Scientist: The starting design is a nanobody against acidic phospholipase A2 5 from Naja sagittifera.

The target sequence is: NTYQFRNMIQCTVPSRSWWDFADYGCYCGCGSGTPVDDLDRCCQVHCNCYRQAGEISGCRPKFKTYTYECSGGTLTCKGDNNACAASSCDCDRLAAICFAGAPYNDNNYNIDLKARCN

The starting binder is: DVQLVESGGGLVQPGGSLRLSCAASGFTIDRYVMGWFRQAPGKEREFIGAINVRYGITFYAVSVKGRFTISRDNSKNTLYLQMNSLRPEDTAVYYCAAVRRPYNPYGGWDYWGQGTLVTVSS

Structure prediction before any mutation:
């Protein structure tokens, strides 16, 4: 679920608040247009991952509680997740890892979506 | 001239409900993270919760989760705090605040209101 994702981000990017990733570029908040940078592309992939996971009957990735572990910098989805939970967890895990490897550009936080994301 | 003006405070009995308003002027709230804080006498200011106005993304302190709800009305440039199941320990002066990009819930807020008193007492 969303609280678990925020904790994953705090685990993989401890130097930043999860708020930094909530309103970034065109896709961190899920929208449209051309991603503005590598971090925004991480978010685009995450948004698409959620859409695909949502095709599982009754699966709502934002709200699905899964089991995971973050230990020693390693983020792992556990094996006792059902199909919806496993997909939701993997979407969040890959995004949190992607965020850790992408440069953060302060100028891309809270951008003008109408002007820049069409 | 940025201003945040809280209203709706008052006396309420335990178990009751109250809705606070925060009217913003001098800026539009739509690009901001808006927050609520409270301060009881002799205590440090406590973060209650926040909303990213653009996306409606909320976050609540554990002490109020499930009882308090943050919302906004962009056409009125106003932030709201719905408080349900009120307890005597909720007695405090309630403040709204605004920031473009929160660093953390306790610091880095750009604008503050003057507060509105909520008293929960039988």
């Amino acid at each position: 679920n969303t609280y678990q994702f925020r904790n994953m981000i705090q685990c993989t990017v401890p130097s930043r608040s999860w708020w930094d990733f909530a309103d970034y570029g065109c896709y961190c908040g899920c929208g449209s247009g051309t991603p503005v940078d590598d971090l925004d592309r991480c978010c685009q992939v995450h948004c698409n991952c959620y859409r695909q996971a949502g095709e599982i009957s009754g699966c709502r990735p934002k709200f699905k509680t899964y089991t995971y572990e973050c230990s020693g910098g390693t983020l792992t989805c556990k094996g006792d997740n059902n199909a919806c939970a496993a997909s939701s967890c993997d979407c969040d895990r890959l995004a949190a890892i992607c965020f850790a490897g992408a440069p953060y550009n302060d100028n891309n936080y809270n951008i003008d979506l109408k002007a820049r994301c069409n | 001239d940025v201003q945040l003006v809280e209203s709706g405070g008052g006396l309420v009995q335990p178990g009751g409900s109250l809705r606070l308003s925060c009217a913003a002027s001098g800026f539009t709230i739509d690009r901001y993270v808006m927050g609520w804080f409270r301060q009881a006498p002799g205590k440090e200011r406590e973060f209650i919760g926040a909303i990213n106005v653009r996306y409606g993304i909320t976050f609540y302190a554990v002490s109020v989760k499930g009882r308090f709800t943050i919302s906004r009305d962009n056409s009125k440039n106003t932030l709201y705090l719905q408080m349900n199941s009120l307890r005597p320990e909720d007695t405090a002066v309630y403040y709204c605040a605004a920031v473009r990009r929160p660093y953390n819930p306790y610091g880095g807020w750009d604008y503050w209101g003057q507060g509105t008193l909520v008293t929960v007492s039988s």

How does it sit?

Colleague: Numbering runs sequentially along each chain, without an antibody scheme. Binder V33, A50 and P102 surround target W19. In CDR2, N52, R54 and Y55 meet target D23, while F59 rests against target Y3 and W18. In CDR3, R101 forms salt bridges with target D20 and D106. Binder R31 and R100 hydrogen-bond to target N110. Every structure and outcome here is a computed prediction, with no lab measurement behind it.

Scientist: The first round is N104P, in CDR3. What happens?

Colleague: It is a far poorer predicted binder, with no reliable placement on the target. Binder N104 has no steady target contact, so contacts don't explain this. Proline may distort the loop by restricting its backbone.

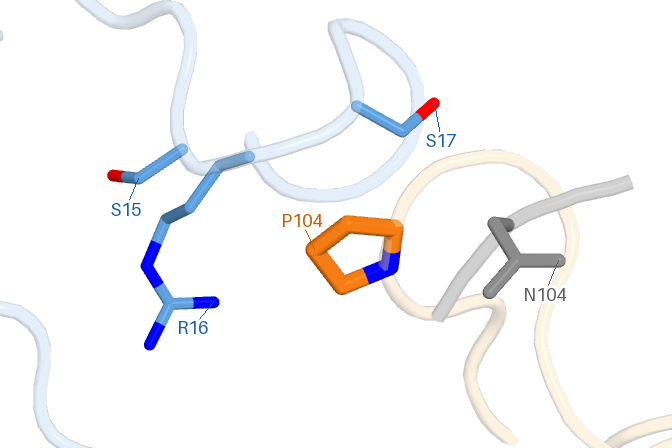
N104P near target S15, R16 and S17, with the old binder overlaid on the new pose, the old side chain gray, the new one orange and target residues blue. Only one of the repeated predictions is pictured each time, with dashes for its possible hydrogen bonds; a bond that most other predictions lack is treated as absent in the text.

Scientist: What about V33I, in CDR1?

Colleague: That gives a poorer predicted binder. Isoleucine still touches target W19, but binder R101 loses its salt bridge to target D20, and binder R31 its backbone hydrogen bond to target N110. The extra carbon may nudge neighbouring loops aside.

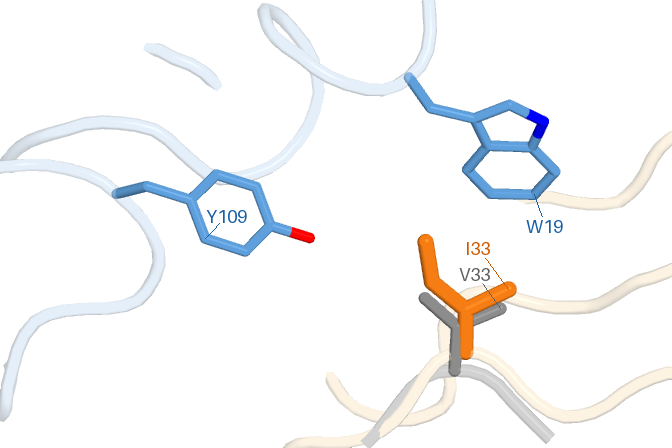
V33I beside target W19 and Y109.

Scientist: And A50V with T58D, both in CDR2?

Colleague: The pair makes a poorer predicted binder. Position 50 still meets target W19, and the backbone at 58 still bonds to target R6. Elsewhere, backbone hydrogen bonds to target Y109 and N110 disappear despite some added packing. Neither swap can be singled out.

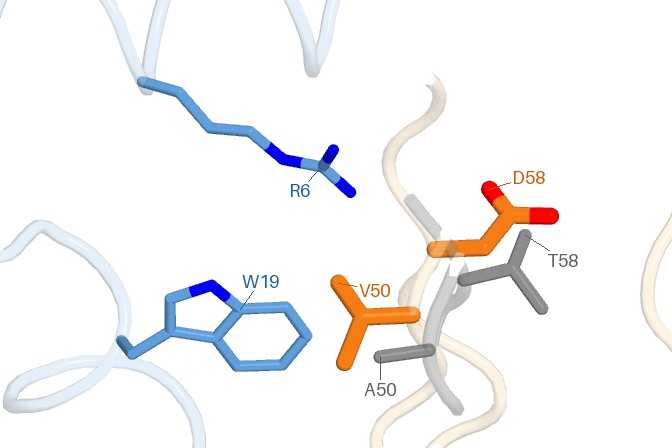
T58D and A50V with target R6 and W19.

Scientist: Next is F59H in CDR2 with R101F in CDR3.

Colleague: This is a far poorer predicted binder, and its pose is uncertain. Phenylalanine cannot replace arginine's salt bridges to target D20 and D106, while histidine offers target Y3 and W18 a smaller, more polar ring. Either could matter.

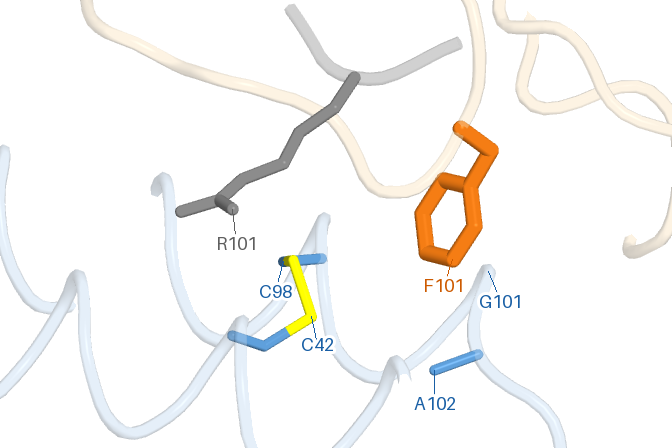
R101F with target C42, C98, G101 and A102, the old binder overlaid on the new pose.

Scientist: How do Y55L and R101L fare together?

Colleague: They yield a far poorer predicted binder that finds no dependable position. The charge at 101 goes, along with the ring lying against target D23 and G29, so the cause is ambiguous.

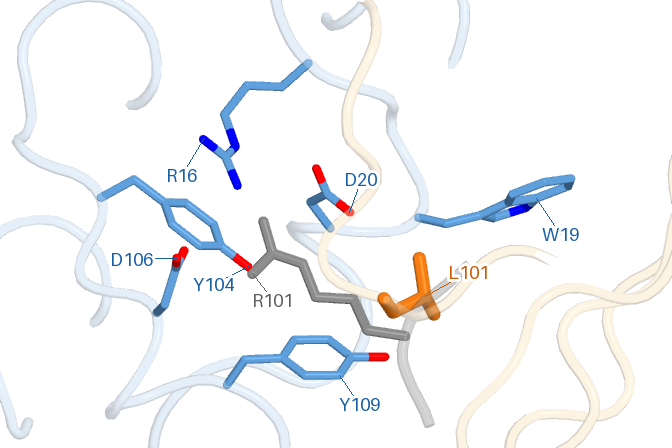
R101L among target R16, W19, D20, Y104, D106 and Y109.

Scientist: What about V33M in CDR1 with R100H in CDR3?

Colleague: Again a far poorer predicted binder, without a trustworthy pose. Methionine adds length beside target W19, and histidine may not reproduce arginine's hydrogen bond to target N110.

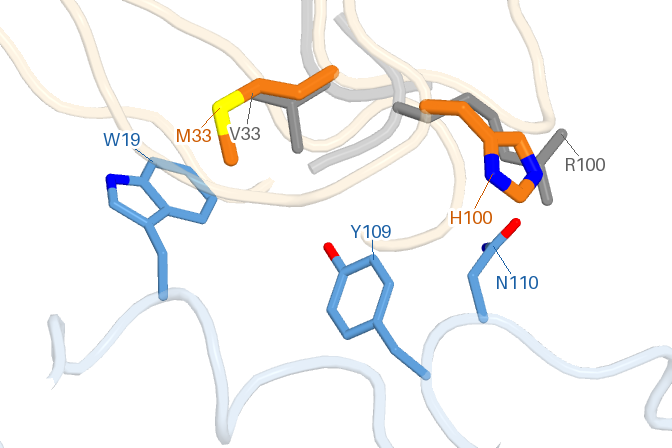
R100H and V33M with target W19, Y109 and N110.

Scientist: And V33M alone?

Colleague: It is a poorer predicted binder, though less severely, which suggests R100H adds to the previous loss. Methionine keeps contact with target W19, but backbone hydrogen bonds to target Y109 and N110 go. As with isoleucine, there seems to be little room beyond valine.

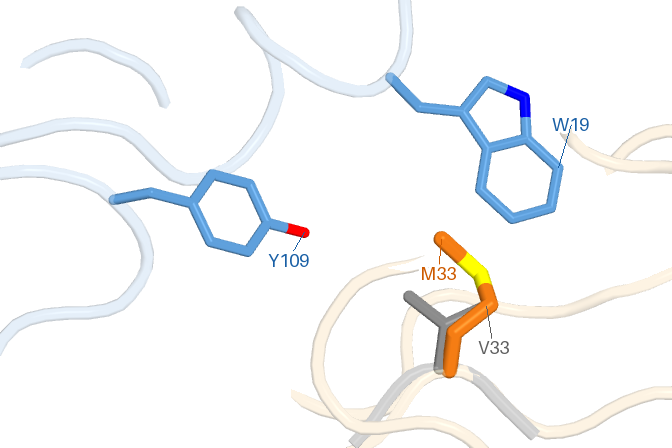
V33M beside target W19 and Y109.

Scientist: The next round pairs R101K with P102Y, in CDR3.

Colleague: The result is a poorer predicted binder. Tyrosine lies against target W19, as proline does. Lysine touches target Y109 but makes neither salt bridge to target D20 or D106. Arginine's longer reach and forked tip may be needed to span both acids, although the accompanying swap clouds that inference.

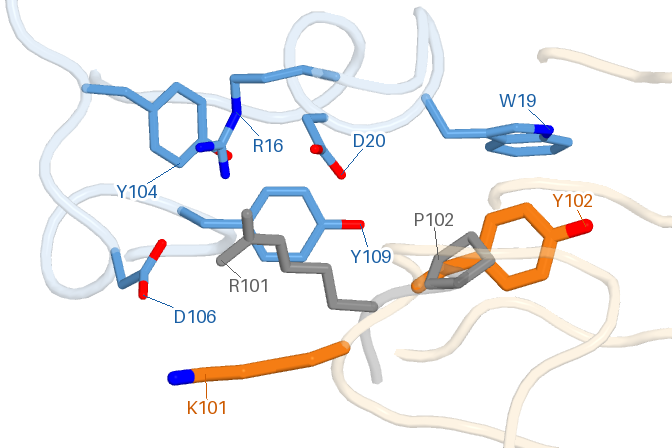
R101K and P102Y with target W19, D20, D106 and Y109.

Scientist: What if P102Y comes with Y55I?

Colleague: That combination is a far poorer predicted binder, with no settled placement. Isoleucine replaces the flat ring beside target D23 and G29, and tyrosine adds bulk beside target W19. Their effects aren't separated.

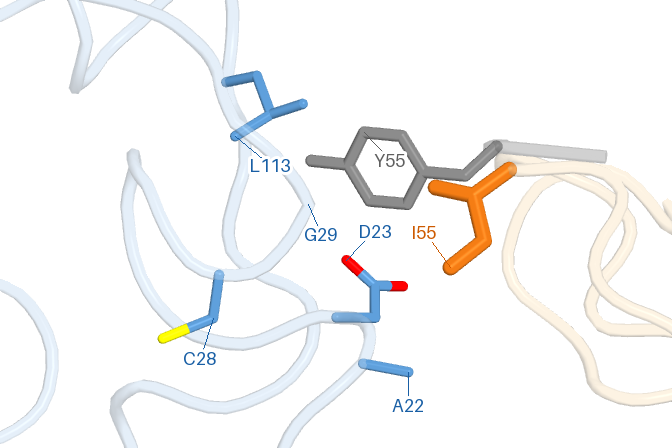
Y55I near target A22, D23, C28, G29 and L113.

Scientist: How about N52I in CDR2 with P102L in CDR3?

Colleague: This is a better predicted binder, and it replaces the starting design as the baseline. Position 52 trades a hydrogen bond to target D23 for packing against target W19, which L102 also touches. Binder F59 joins them as V33 drops away, and the backbone of binder Y103 bonds to target S17. Hydrophobic side chains plausibly cover the tryptophan's broad ring more fully, but the credit belongs to the pair.

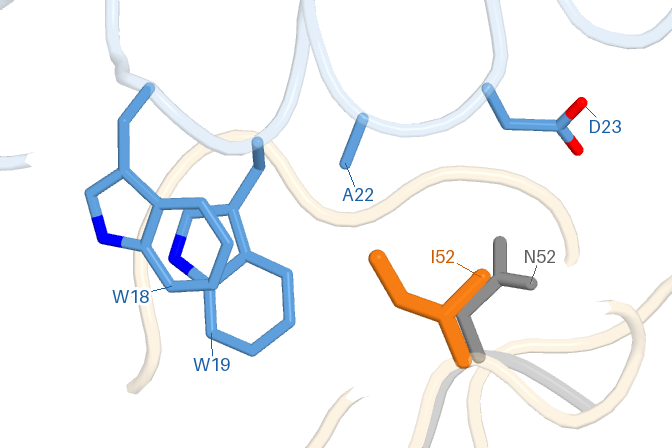
N52I beside target W18, W19, A22 and D23.

Scientist: On that baseline, what do R31Q in CDR1 and I57W in CDR2 do?

Colleague: They make a far poorer predicted binder whose position is unresolved. The shorter glutamine may miss arginine's hydrogen bonds to target N110, and tryptophan may crowd target W18, which isoleucine rests against.

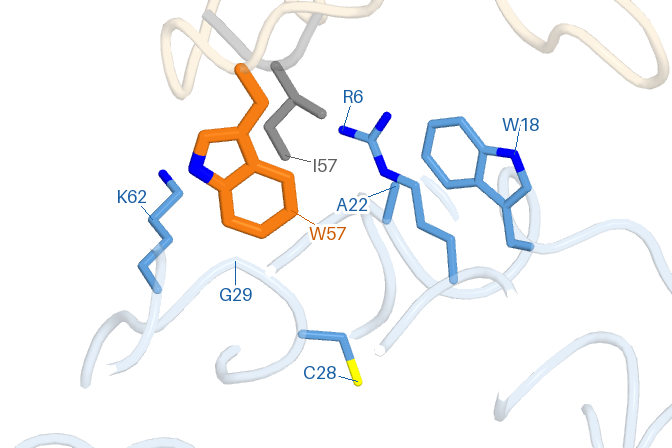
I57W with target R6, W18, A22, C28, G29 and K62.

Scientist: And Y55R, in CDR2?

Colleague: It is a poorer predicted binder. Yet arginine keeps tyrosine's packing, adds a salt bridge to target D23 and hydrogen-bonds to the backbone of target G25, C28 and G29. Binder R54 loses packing against D23, and binder R31 against target N110. The contacts don't clearly explain the drop, though adjacent arginines may compete for one acid.

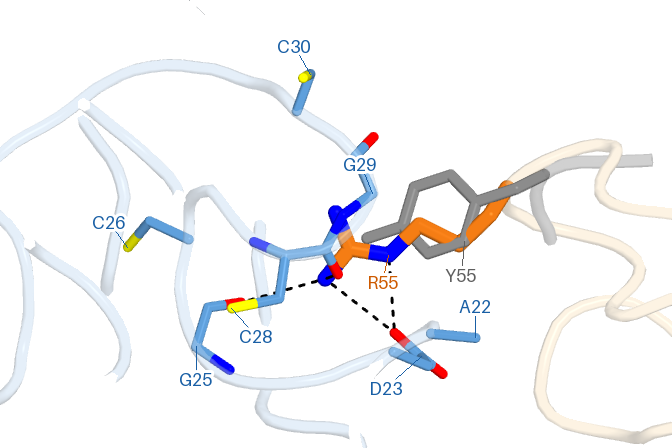
Y55R beside target D23, G25, C26, C28 and G29.

Scientist: Next come R31W and Y55L.

Colleague: Together they give a far poorer predicted binder, lacking a credible pose. A bulky ring replaces the arginine bonded to target N110, and leucine replaces the ring against target D23 and G29. Either change could be responsible.

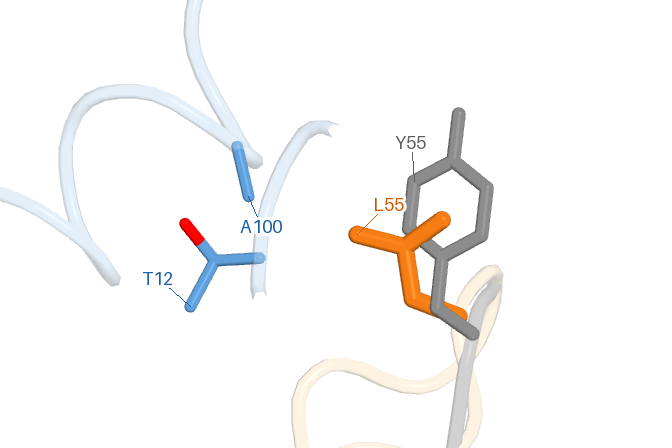
Y55L with target T12 and A100, the old binder overlaid on the new pose.

Scientist: What about I52L with R101I?

Colleague: That is also a far poorer predicted binder, and it cannot be placed reliably. Leucine alters the shape presented to target W19, while isoleucine cannot pair with target D20 and D106. The lost charge is the larger chemical change, but this round doesn't isolate it.

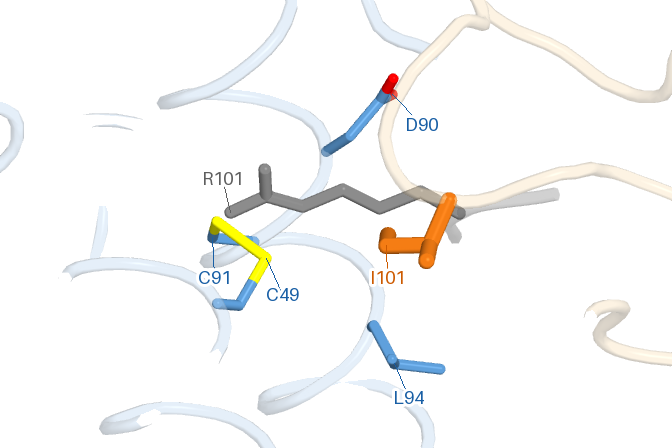
R101I with target C49, D90, C91 and L94, the old binder overlaid on the new pose.

Scientist: And R54Q with Y55R, neighbours in CDR2?

Colleague: They produce a better predicted binder, and both enter the baseline. Binder Q54 exchanges the salt bridge to target D23 for a hydrogen bond, keeping its contacts with target I111 and L113. Binder R55 takes over the salt bridge and bonds to the backbone of target G25, C26 and C28. Since Y55R alone does worse, its value depends on position 54. One positive charge here probably fits more comfortably than two.

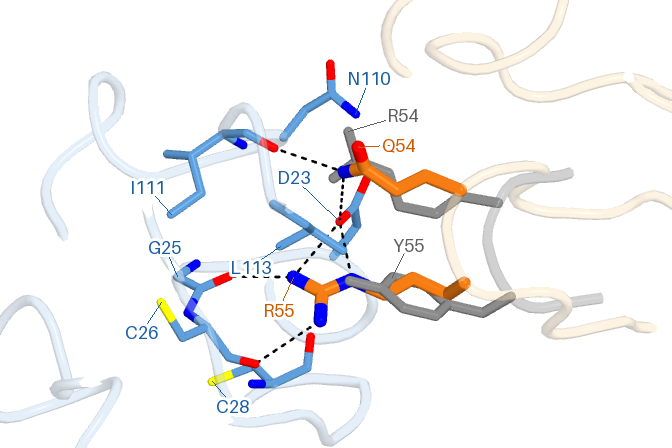
Y55R and R54Q with target D23, G25, C26, C28, I111 and L113.

Scientist: What does Y103R do, in CDR3?

Colleague: It makes a slightly better predicted binder and is carried forward. The backbone hydrogen bond to target S17 stays, and arginine adds a salt bridge to target D20. It also approaches positively charged target R16, which may limit the gain.

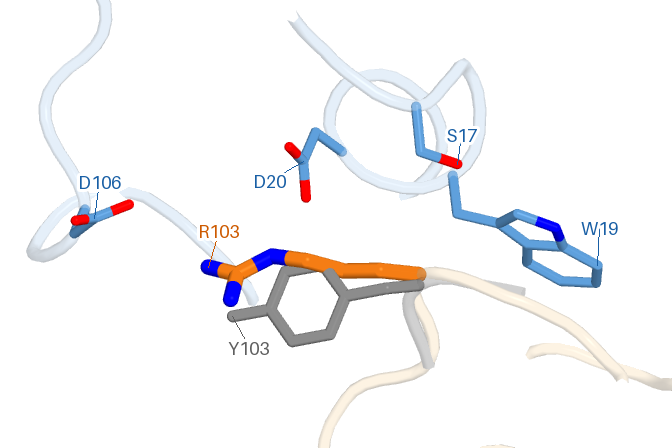
Y103R near target S17, W19, D20 and D106.

Scientist: And R100T, in the same loop?

Colleague: A slightly poorer predicted binder results, so R100 stays. Threonine loses the hydrogen bond to target N110 and only grazes target Y109. Binder R103 also loses its salt bridge, and binder R55 its bond to the backbone of target Y24. The small cost suggests a supporting role for R100.

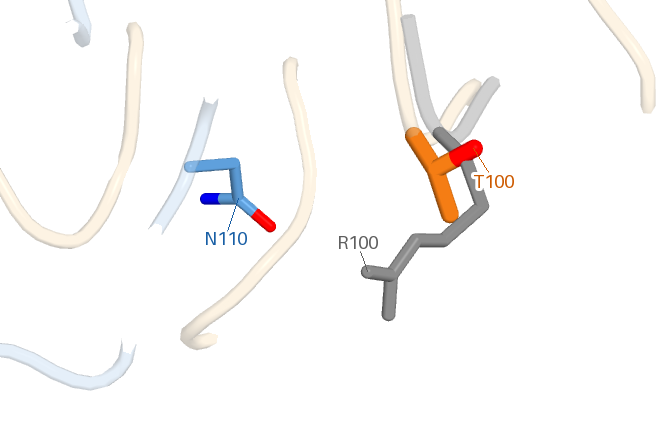
R100T beside target N110.

Scientist: How does R101V fare?

Colleague: It is a far poorer predicted binder. Valine still touches target Y109, but loses the salt bridges to target D20 and D106 and the hydrogen bond to target Y104. Binder I52 also comes off target W19 and A22. This swap isolates R101, whose polar network appears to anchor the interface.

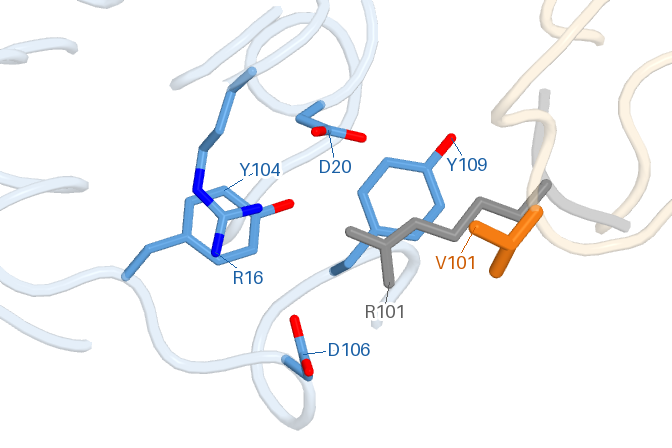
R101V among target R16, D20, Y104, D106 and Y109.

Scientist: What about R55Y with R101W?

Colleague: The pair is a far poorer predicted binder, with no convincing pose, so the baseline stands. Neutral rings replace arginines that pair with target D23, D20 and D106, probably undermining both acidic sites at once.

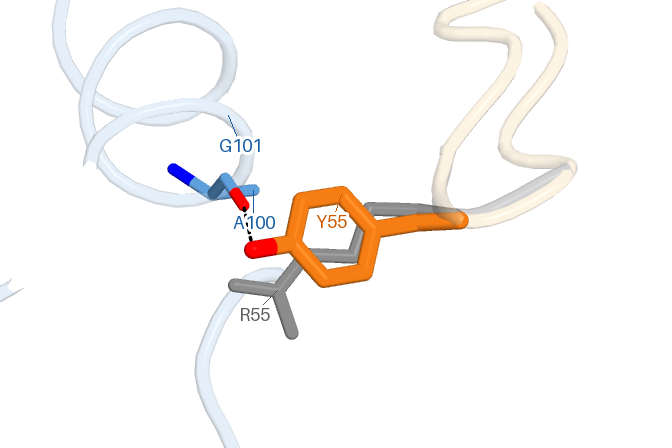
R55Y with target A100 and G101, the old binder overlaid on the new pose.

Scientist: Which design comes out best overall?

Colleague: The one carrying N52I, R54Q, Y55R, P102L and Y103R. It is a far better predicted binder than the start, with a confidently modelled interface.

Its sequence is: DVQLVESGGGLVQPGGSLRLSCAASGFTIDRYVMGWFRQAPGKEREFIGAIIVQRGITFYAVSVKGRFTISRDNSKNTLYLQMNSLRPEDTAVYYCAAVRRLRNPYGGWDYWGQGTLVTVSS

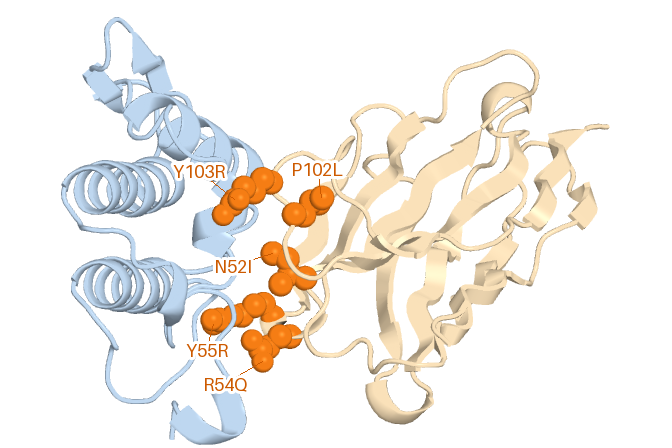
The whole final complex, with the target pale blue, the binder pale orange and side chains that differ from the start as orange spheres.

Scientist: So what does this target want from a binder?

Colleague: The predictions favor well-placed arginines at the target's acids and hydrophobic cover over its W19. Binder R101 has the clearest support, spanning target D20 and D106, and binder R103 adds a little. At target D23 and the adjoining loop backbone, they favor binder R55 with neutral Q54 beside it. Around target W19, they favor binder I52 and L102 together, with V33 and A50 left small. Binder F59 supplies aromatic packing, and binder R31 and R100 bond to target N110, though F59 and R31 are never swapped alone.

The predictions argue against replacing binder R101, putting arginines at both 54 and 55, enlarging position 33 or introducing proline at 104.